Researcher: The target is a thioredoxin domain-containing protein from Micromonosporaceae.

Target sequence: MRRGLPLAALLLTSAAAGCAAPDPGPPATPNPFAGCAAVAPGGGVAPAEPLPDLTLDCYAGGTVKLADVRGPALVNVWNTGCAPCREEMPALQRLADRTAGRLHVLGVVTGDTRPRAQSFGTDVGVGYPNVDDPGQRLMAALGKIGIPLTVLVDATGSVAHVHNGTALTDADLAELVDTHLGVAVPA

Starting minibinder: VKELAHFFLSPPELDSDDEVIDFFIDNQDNPEFVSDVKKALAKGRVTVEVEERESDDGIPTWATIRGIV

Predicted structure:
């Protein structure tokens, strides 16, 4: 007498479709730019002629209130579409290296995207702090239409000089910071 | 041939290269910068590029003047 095995009933396992983890966005572009915390300490007596009262995002995180910038400082307004801006940025990096602890160098990226600005900084080895100004707010507040734009800020936080012209050389930068801020640049 | 100027165009929008050049000359306050553009114009070797260039806050219009000084 043969009596067969019972056929196991088809168990439909309801695998709950697991909540898919959110798809990772595109890889973030690396940020070459240093933190902004040292550039805008604020405090003390209010400057006679501060930078415009704008709050801009730091590329390394956080924000900078431009009116809280205390010098000696050089503020450079640039973007990746500007050939003379790109031409002078290696000289600005050398200035930052040669004056470390005596001069703050701050870049302001105007009317650009973060990935383009970050990629350019990486390509040319620029590491000094940068803030983002995609709406051209600083140059507009200074009444300027063209870039590169270089603003010299004294130790009190007052604007000492605004330069708008062709690409600045190492010699031009050394003259500007010595003349307007009293910062000597070693040869 | 080099880039002589790079600047933001705000409204109203300009319809010709001559109007773009005149806007720069009228609104640039550095006389050396203006002088270089004028020297290139006298040589008849000026080009103008007007570009809408995406930013994280819209699509600003930029102008570039190139020439031989």

Modeller: Every structure and every verdict on binding here comes from computation, with nothing measured.

Researcher: What does K2R+H6Q+D57A+P60S do to the binder?

Modeller: Predicted affinity falls. In the binder's first strand, Q6 keeps the histidine's backbone pairing with target I147 and adds hydrogen bonds to the G81 and C82 backbone, but no longer packs against G81 or I147. In a binder loop, A57 loses target G135, while S60 hydrogen-bonds to target Q136. Position 2 makes no steady contact either way. Binder E3 also lets go of target A83 and P84. The new hydrogen bonds may not repay the lost packing, but no single swap can be blamed. The starting sequence remains the working design.

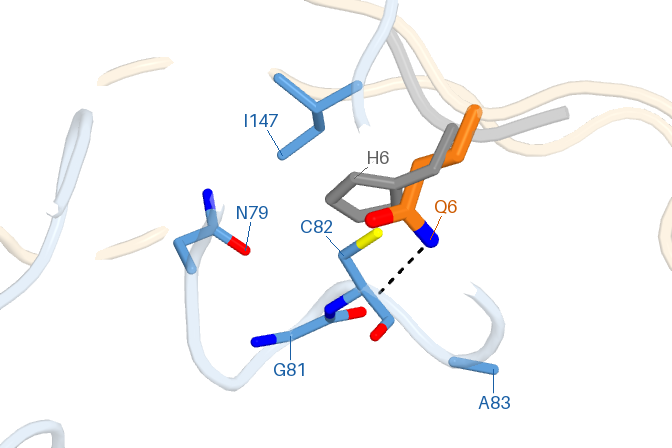
H6Q near target G81, C82 and I147, with the old side chain gray, the new one orange and target residues blue. In every panel, a dashed line is a polar contact in that particular model; the text follows the consensus of the predictions, so the two can differ.

Researcher: And E3I alone?

Modeller: Predicted affinity falls sharply, and the binder has no reliable placement. Its E3, in the first strand, lies against target A83 and P84 and hydrogen-bonds to the A83 backbone. Isoleucine's side chain cannot make that bond, which may matter in this sequence.

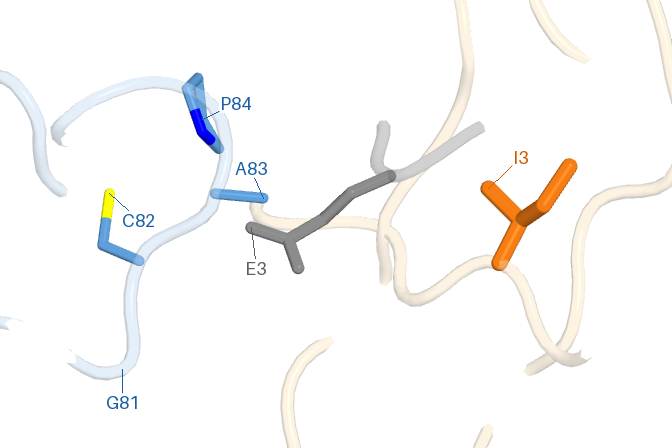
E3I laid onto the earlier pose, beside target C82, A83 and P84.

Researcher: How does F24R fare?

Modeller: It brings a large fall in predicted affinity and leaves the complex uncertain. F24, in the binder's first helix, only grazes target I145, so contacts explain little. A charged arginine could disturb the binder's own hydrophobic packing.

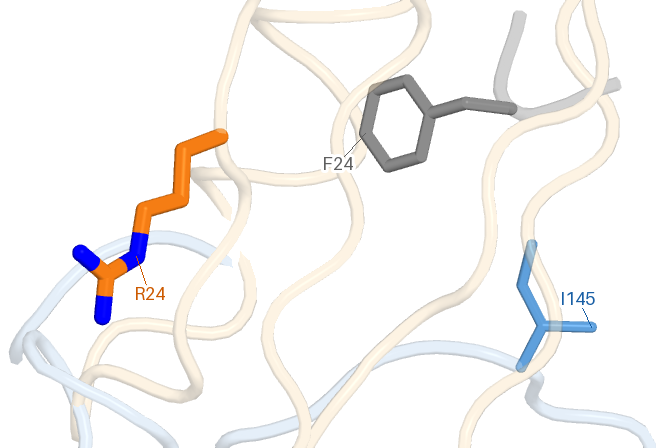
F24R overlaid on the earlier pose, with target I145.

Researcher: What about N27P?

Modeller: Predicted affinity falls steeply, with no dependable pose. Binder N27 rests on target I145 from that same helix. Proline lacks the backbone NH that helices use for hydrogen bonding, so it probably distorts this stretch.

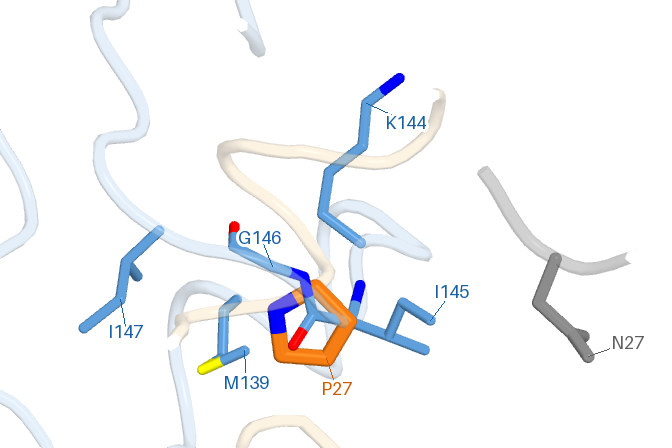
N27P placed on the earlier pose, near target K144, I145 and G146.

Researcher: What happens with E3I+N30T+F33T+S55Y?

Modeller: Predicted affinity falls a long way, and the binder shifts. I3 loses the bond to target A83 and only brushes P84 and T166. In the loop after the first helix, T30 touches target N164 without the asparagine's hydrogen bond. T33, in the second helix, bonds to the N164 backbone but gives up the phenylalanine's packing on G165 and T166. Y55 loses the serine's hold on target G111, D112 and P134. The damage could come from any of these.

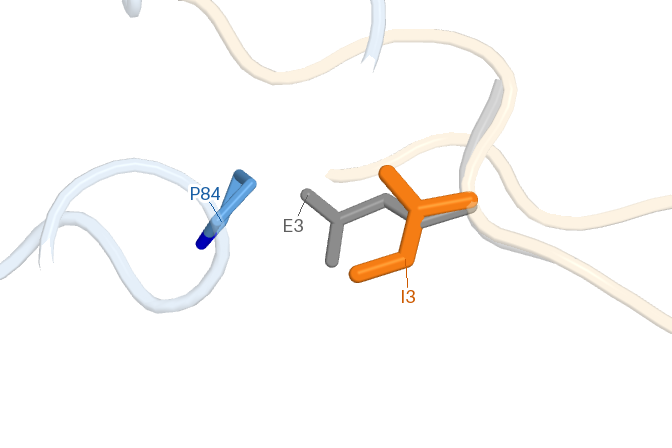
E3I near target P84, with the old binder laid onto the new pose.

Researcher: And N27W?

Modeller: Predicted affinity holds about level, so the working design stays. Tryptophan leans on target I145 just as asparagine does and finds no new partner. The position seems to have room for bulk, which suggests that proline's trouble lies in the backbone.

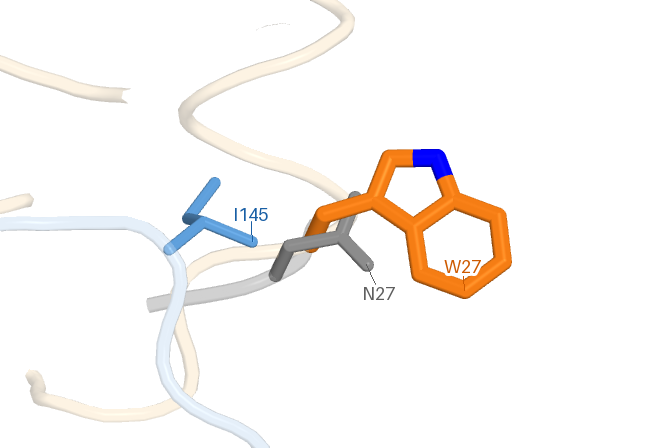
N27W beside target I145.

Researcher: What does W62D do?

Modeller: Predicted affinity falls heavily, and no convincing complex emerges. From the binder's third strand, W62 covers target T110, Q136, M139 and I147. Aspartate is far smaller and brings charge to a largely nonpolar patch, probably leaving it poorly covered.

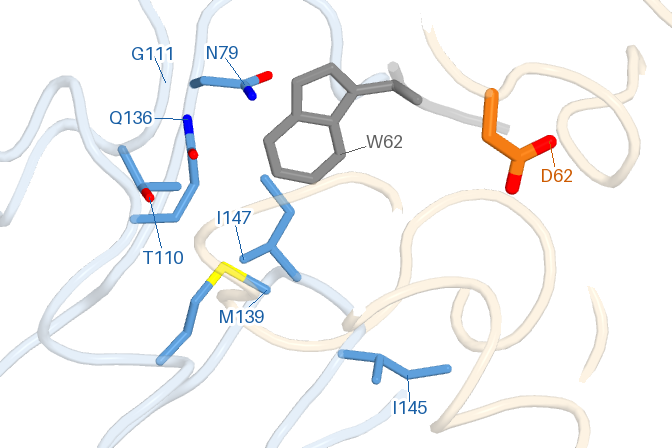
W62D set on the earlier pose, among target T110, Q136, M139 and I147.

Researcher: How about H6T+R53N+P60Q+W62T?

Modeller: There is a large fall in predicted affinity, along with a shifted pose. T6 keeps the backbone pairing with target I147 but packs only on C82. In the binder's loop, R53 has a salt bridge to target D112 and a hydrogen bond to T80, whereas N53 holds nothing steadily. Q60 touches target G111 and bonds to Q136, but T62 loses all the tryptophan's contacts. That fits a need for bulk at 62, though this mutant cannot isolate it.

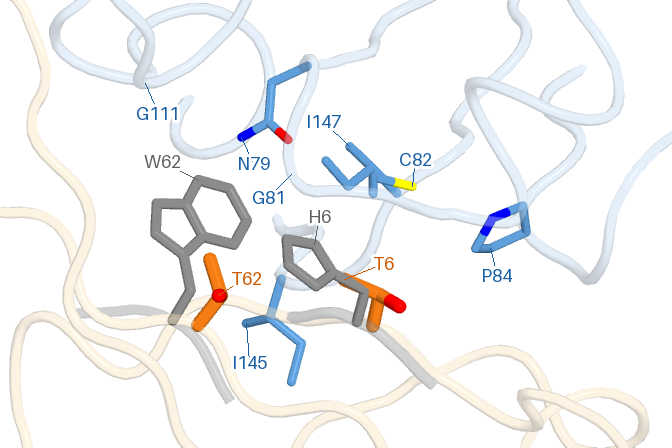
H6T and W62T with target G81, C82, I145 and I147.

Researcher: What comes of D56K?

Modeller: Predicted affinity falls sharply. The binder's loop residue D56 pairs backbone to backbone with target D112, packs on T113 and P134, and hydrogen-bonds to the R114 backbone. It also sits near target D132, so a positive charge might seem attractive. Yet lysine keeps only P134 and forms a salt bridge with the target's D57. The short aspartate's fit apparently outweighs any repulsion.

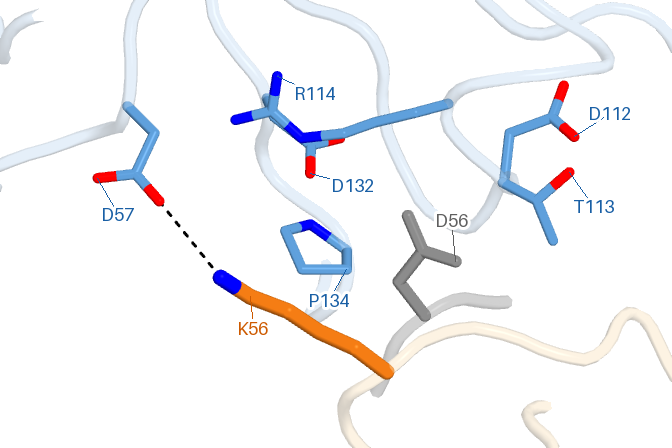
D56K with target D57, D112, T113, R114, D132 and P134.

Researcher: And H6T+F7H+S55Y+D56L?

Modeller: Predicted affinity falls far, and the binder's position is unresolved. These swaps alter the strand lying along target I145 and I147 as well as the loop against G111 to R114. Leucine is close to aspartate in size but cannot hydrogen-bond through its side chain. Either region could be responsible.

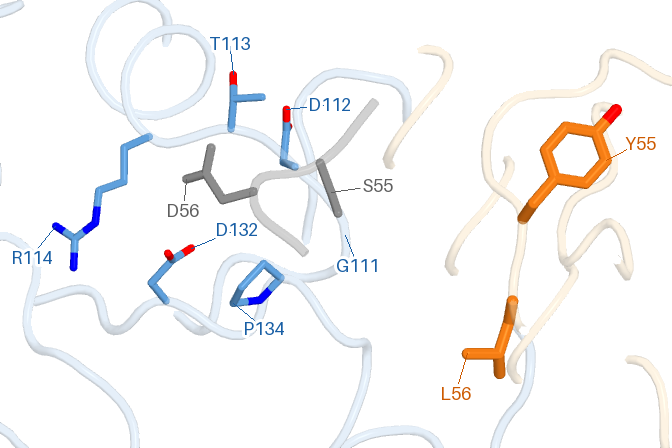
D56L and S55Y laid onto the earlier pose, near target G111, D112, R114 and P134.

Researcher: What does F7Y give?

Modeller: A steep fall in predicted affinity, with no trustworthy pose. Binder F7 packs against target I145 from the first strand, and tyrosine adds only a hydroxyl. That group may be crowded or buried without a partner, but the contacts don't settle it.

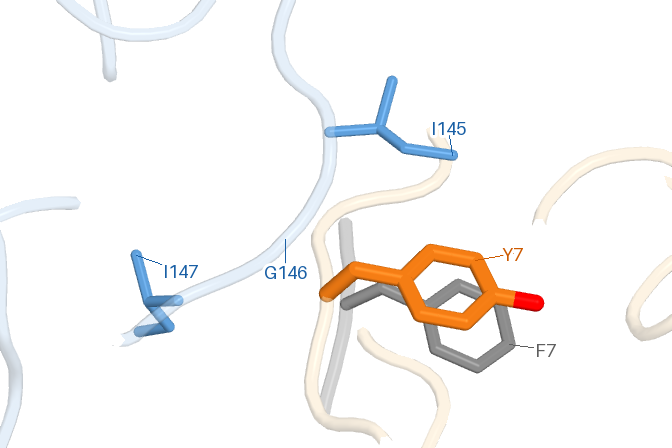
F7Y beside target I145, G146 and I147.

Researcher: How does D56Y compare?

Modeller: Predicted affinity falls markedly. Tyrosine touches target P134 but loses D112, T113 and R114, and binder S55 picking up some packing on P134 does not compensate. Since a positive and a neutral replacement both lose the same contacts, the aspartate's shape and hydrogen bonding look important.

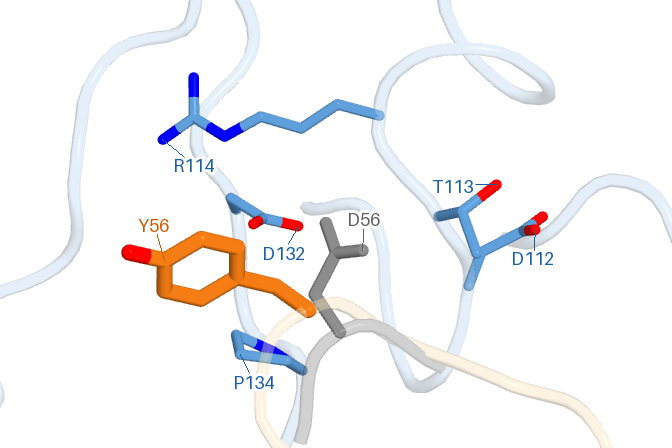
D56Y with target D112, T113, R114, D132 and P134.

Researcher: What about E3I+P31K+S35A+R53M?

Modeller: Predicted affinity rises greatly, and this mutant becomes the working design. M53 packs on target N79 and D112. It gives up arginine's salt bridge and its bond to T80, but also removes a positive charge from beside target R116. I3 makes no steady contact, and binder H6 moves from target G81 to P84. Positions 31 and 35, in the second helix, have no lasting contact before or after, though alanine generally suits a helix. Relief of repulsion is plausible, but no swap can claim the gain alone. E3I is carried forward despite its poor result by itself, so its effect seems to depend on context.

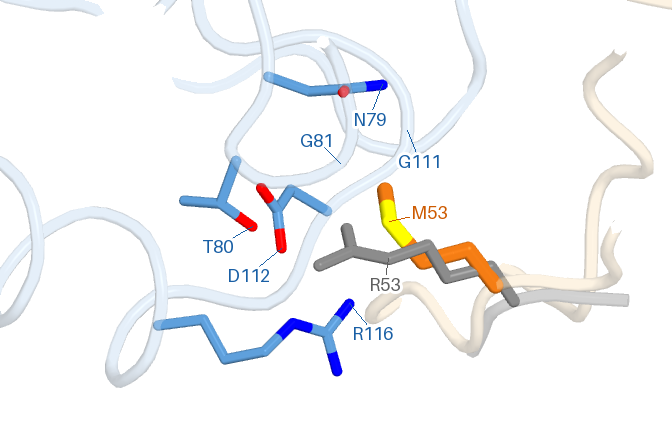
R53M among target N79, T80, G81, D112 and R116.

Researcher: And S10V on that design?

Modeller: Predicted affinity rises again, and V10 joins the working design. Neither serine nor valine touches the target steadily from this loop, but the strand just before it rearranges. Binder A5 gains packing on target P84 and a backbone hydrogen bond to T166. H6 moves off target C82 and P84 toward G146, and the backbone pairing with I147 passes to binder F7, while L9 pairs with I145. The strand appears to slide by one residue, perhaps helped by valine's preference for an extended backbone.

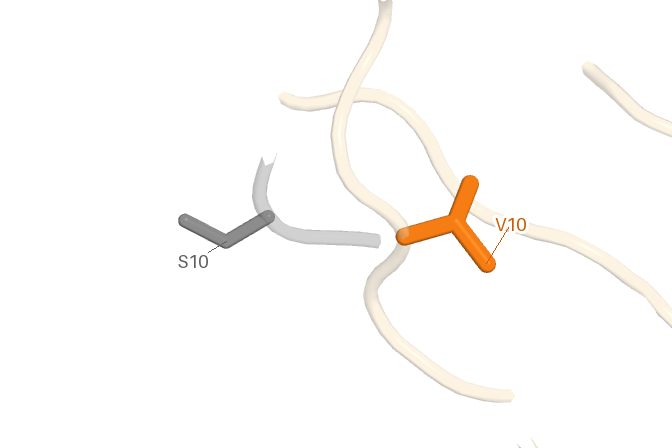
S10V, with the old binder laid onto the new pose and no target residue close enough to draw.

Researcher: What does F8Y+F24M+S55A+D56S do?

Modeller: Predicted affinity falls sharply and no clear pose remains, so the working design stands. Binder F8 packs on target I145, which F24 grazes, and the swaps add a hydroxyl to one and take the ring from the other. In the loop, S55 lies against target G111 and D112, and serine at 56 may be too short to reproduce aspartate's bond to R114. Their separate effects are unknown.

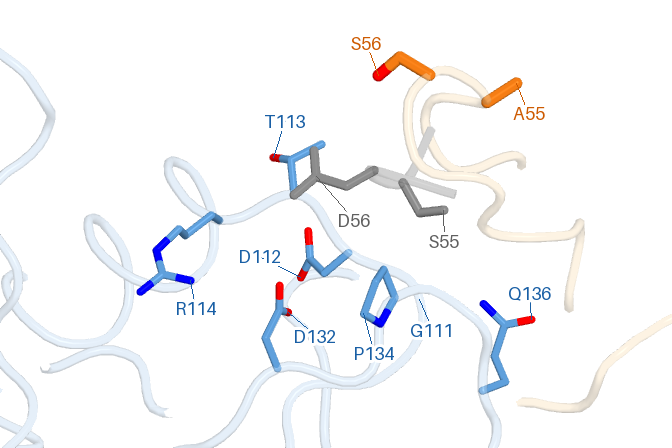
D56S and S55A overlaid on the earlier pose, near target G111, D112, T113 and R114.

Researcher: Which design is best overall?

Modeller: The one carrying E3I+S10V+P31K+S35A+R53M. Its predicted affinity is far above the start's, and its modelled interface is confident.

Final sequence: VKILAHFFLVPPELDSDDEVIDFFIDNQDNKEFVADVKKALAKGRVTVEVEEMESDDGIPTWATIRGIV

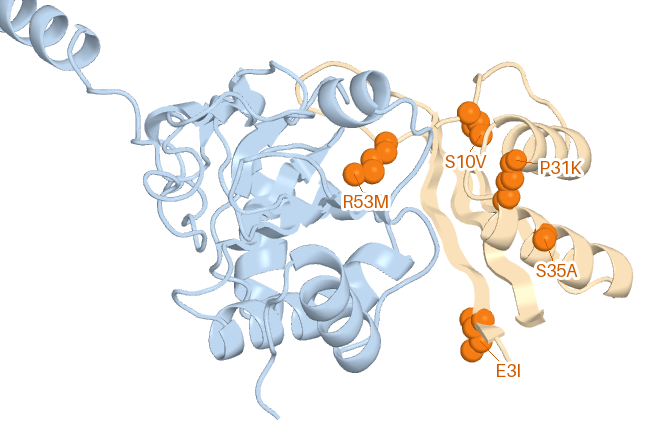
The whole final complex, with the target pale blue, the binder pale orange and side chains that differ from the start as orange spheres.

Researcher: So what does this target want from a binder?

Modeller: The predictions favor a strand that pairs its backbone with target I145 and I147, through binder L9 and F7 in the final design, with H6 bonding to target N164 and G165. They favor hydrophobic cover nearby: phenylalanines at binder 7, 8 and 24, and a large aromatic at 62 over target M139 and I147. Binder Q28, D29 and N30 add polar links to target K144 and N164, and F33 covers G165 and T166, though none is changed alone.

In the binder's long loop, the predictions favor aspartate at 56 against target D112 to R114. A neutral methionine at 53 suits the neighbourhood of target R116, with the caveat that it arrives alongside other swaps. Valine at 10 is favored without touching the target.

The swaps to avoid, on these predictions, are charge at binder 24 or 62, proline at 27, long or bulky replacements at 56 and, at least in the starting sequence, a hydroxyl on the ring at 7.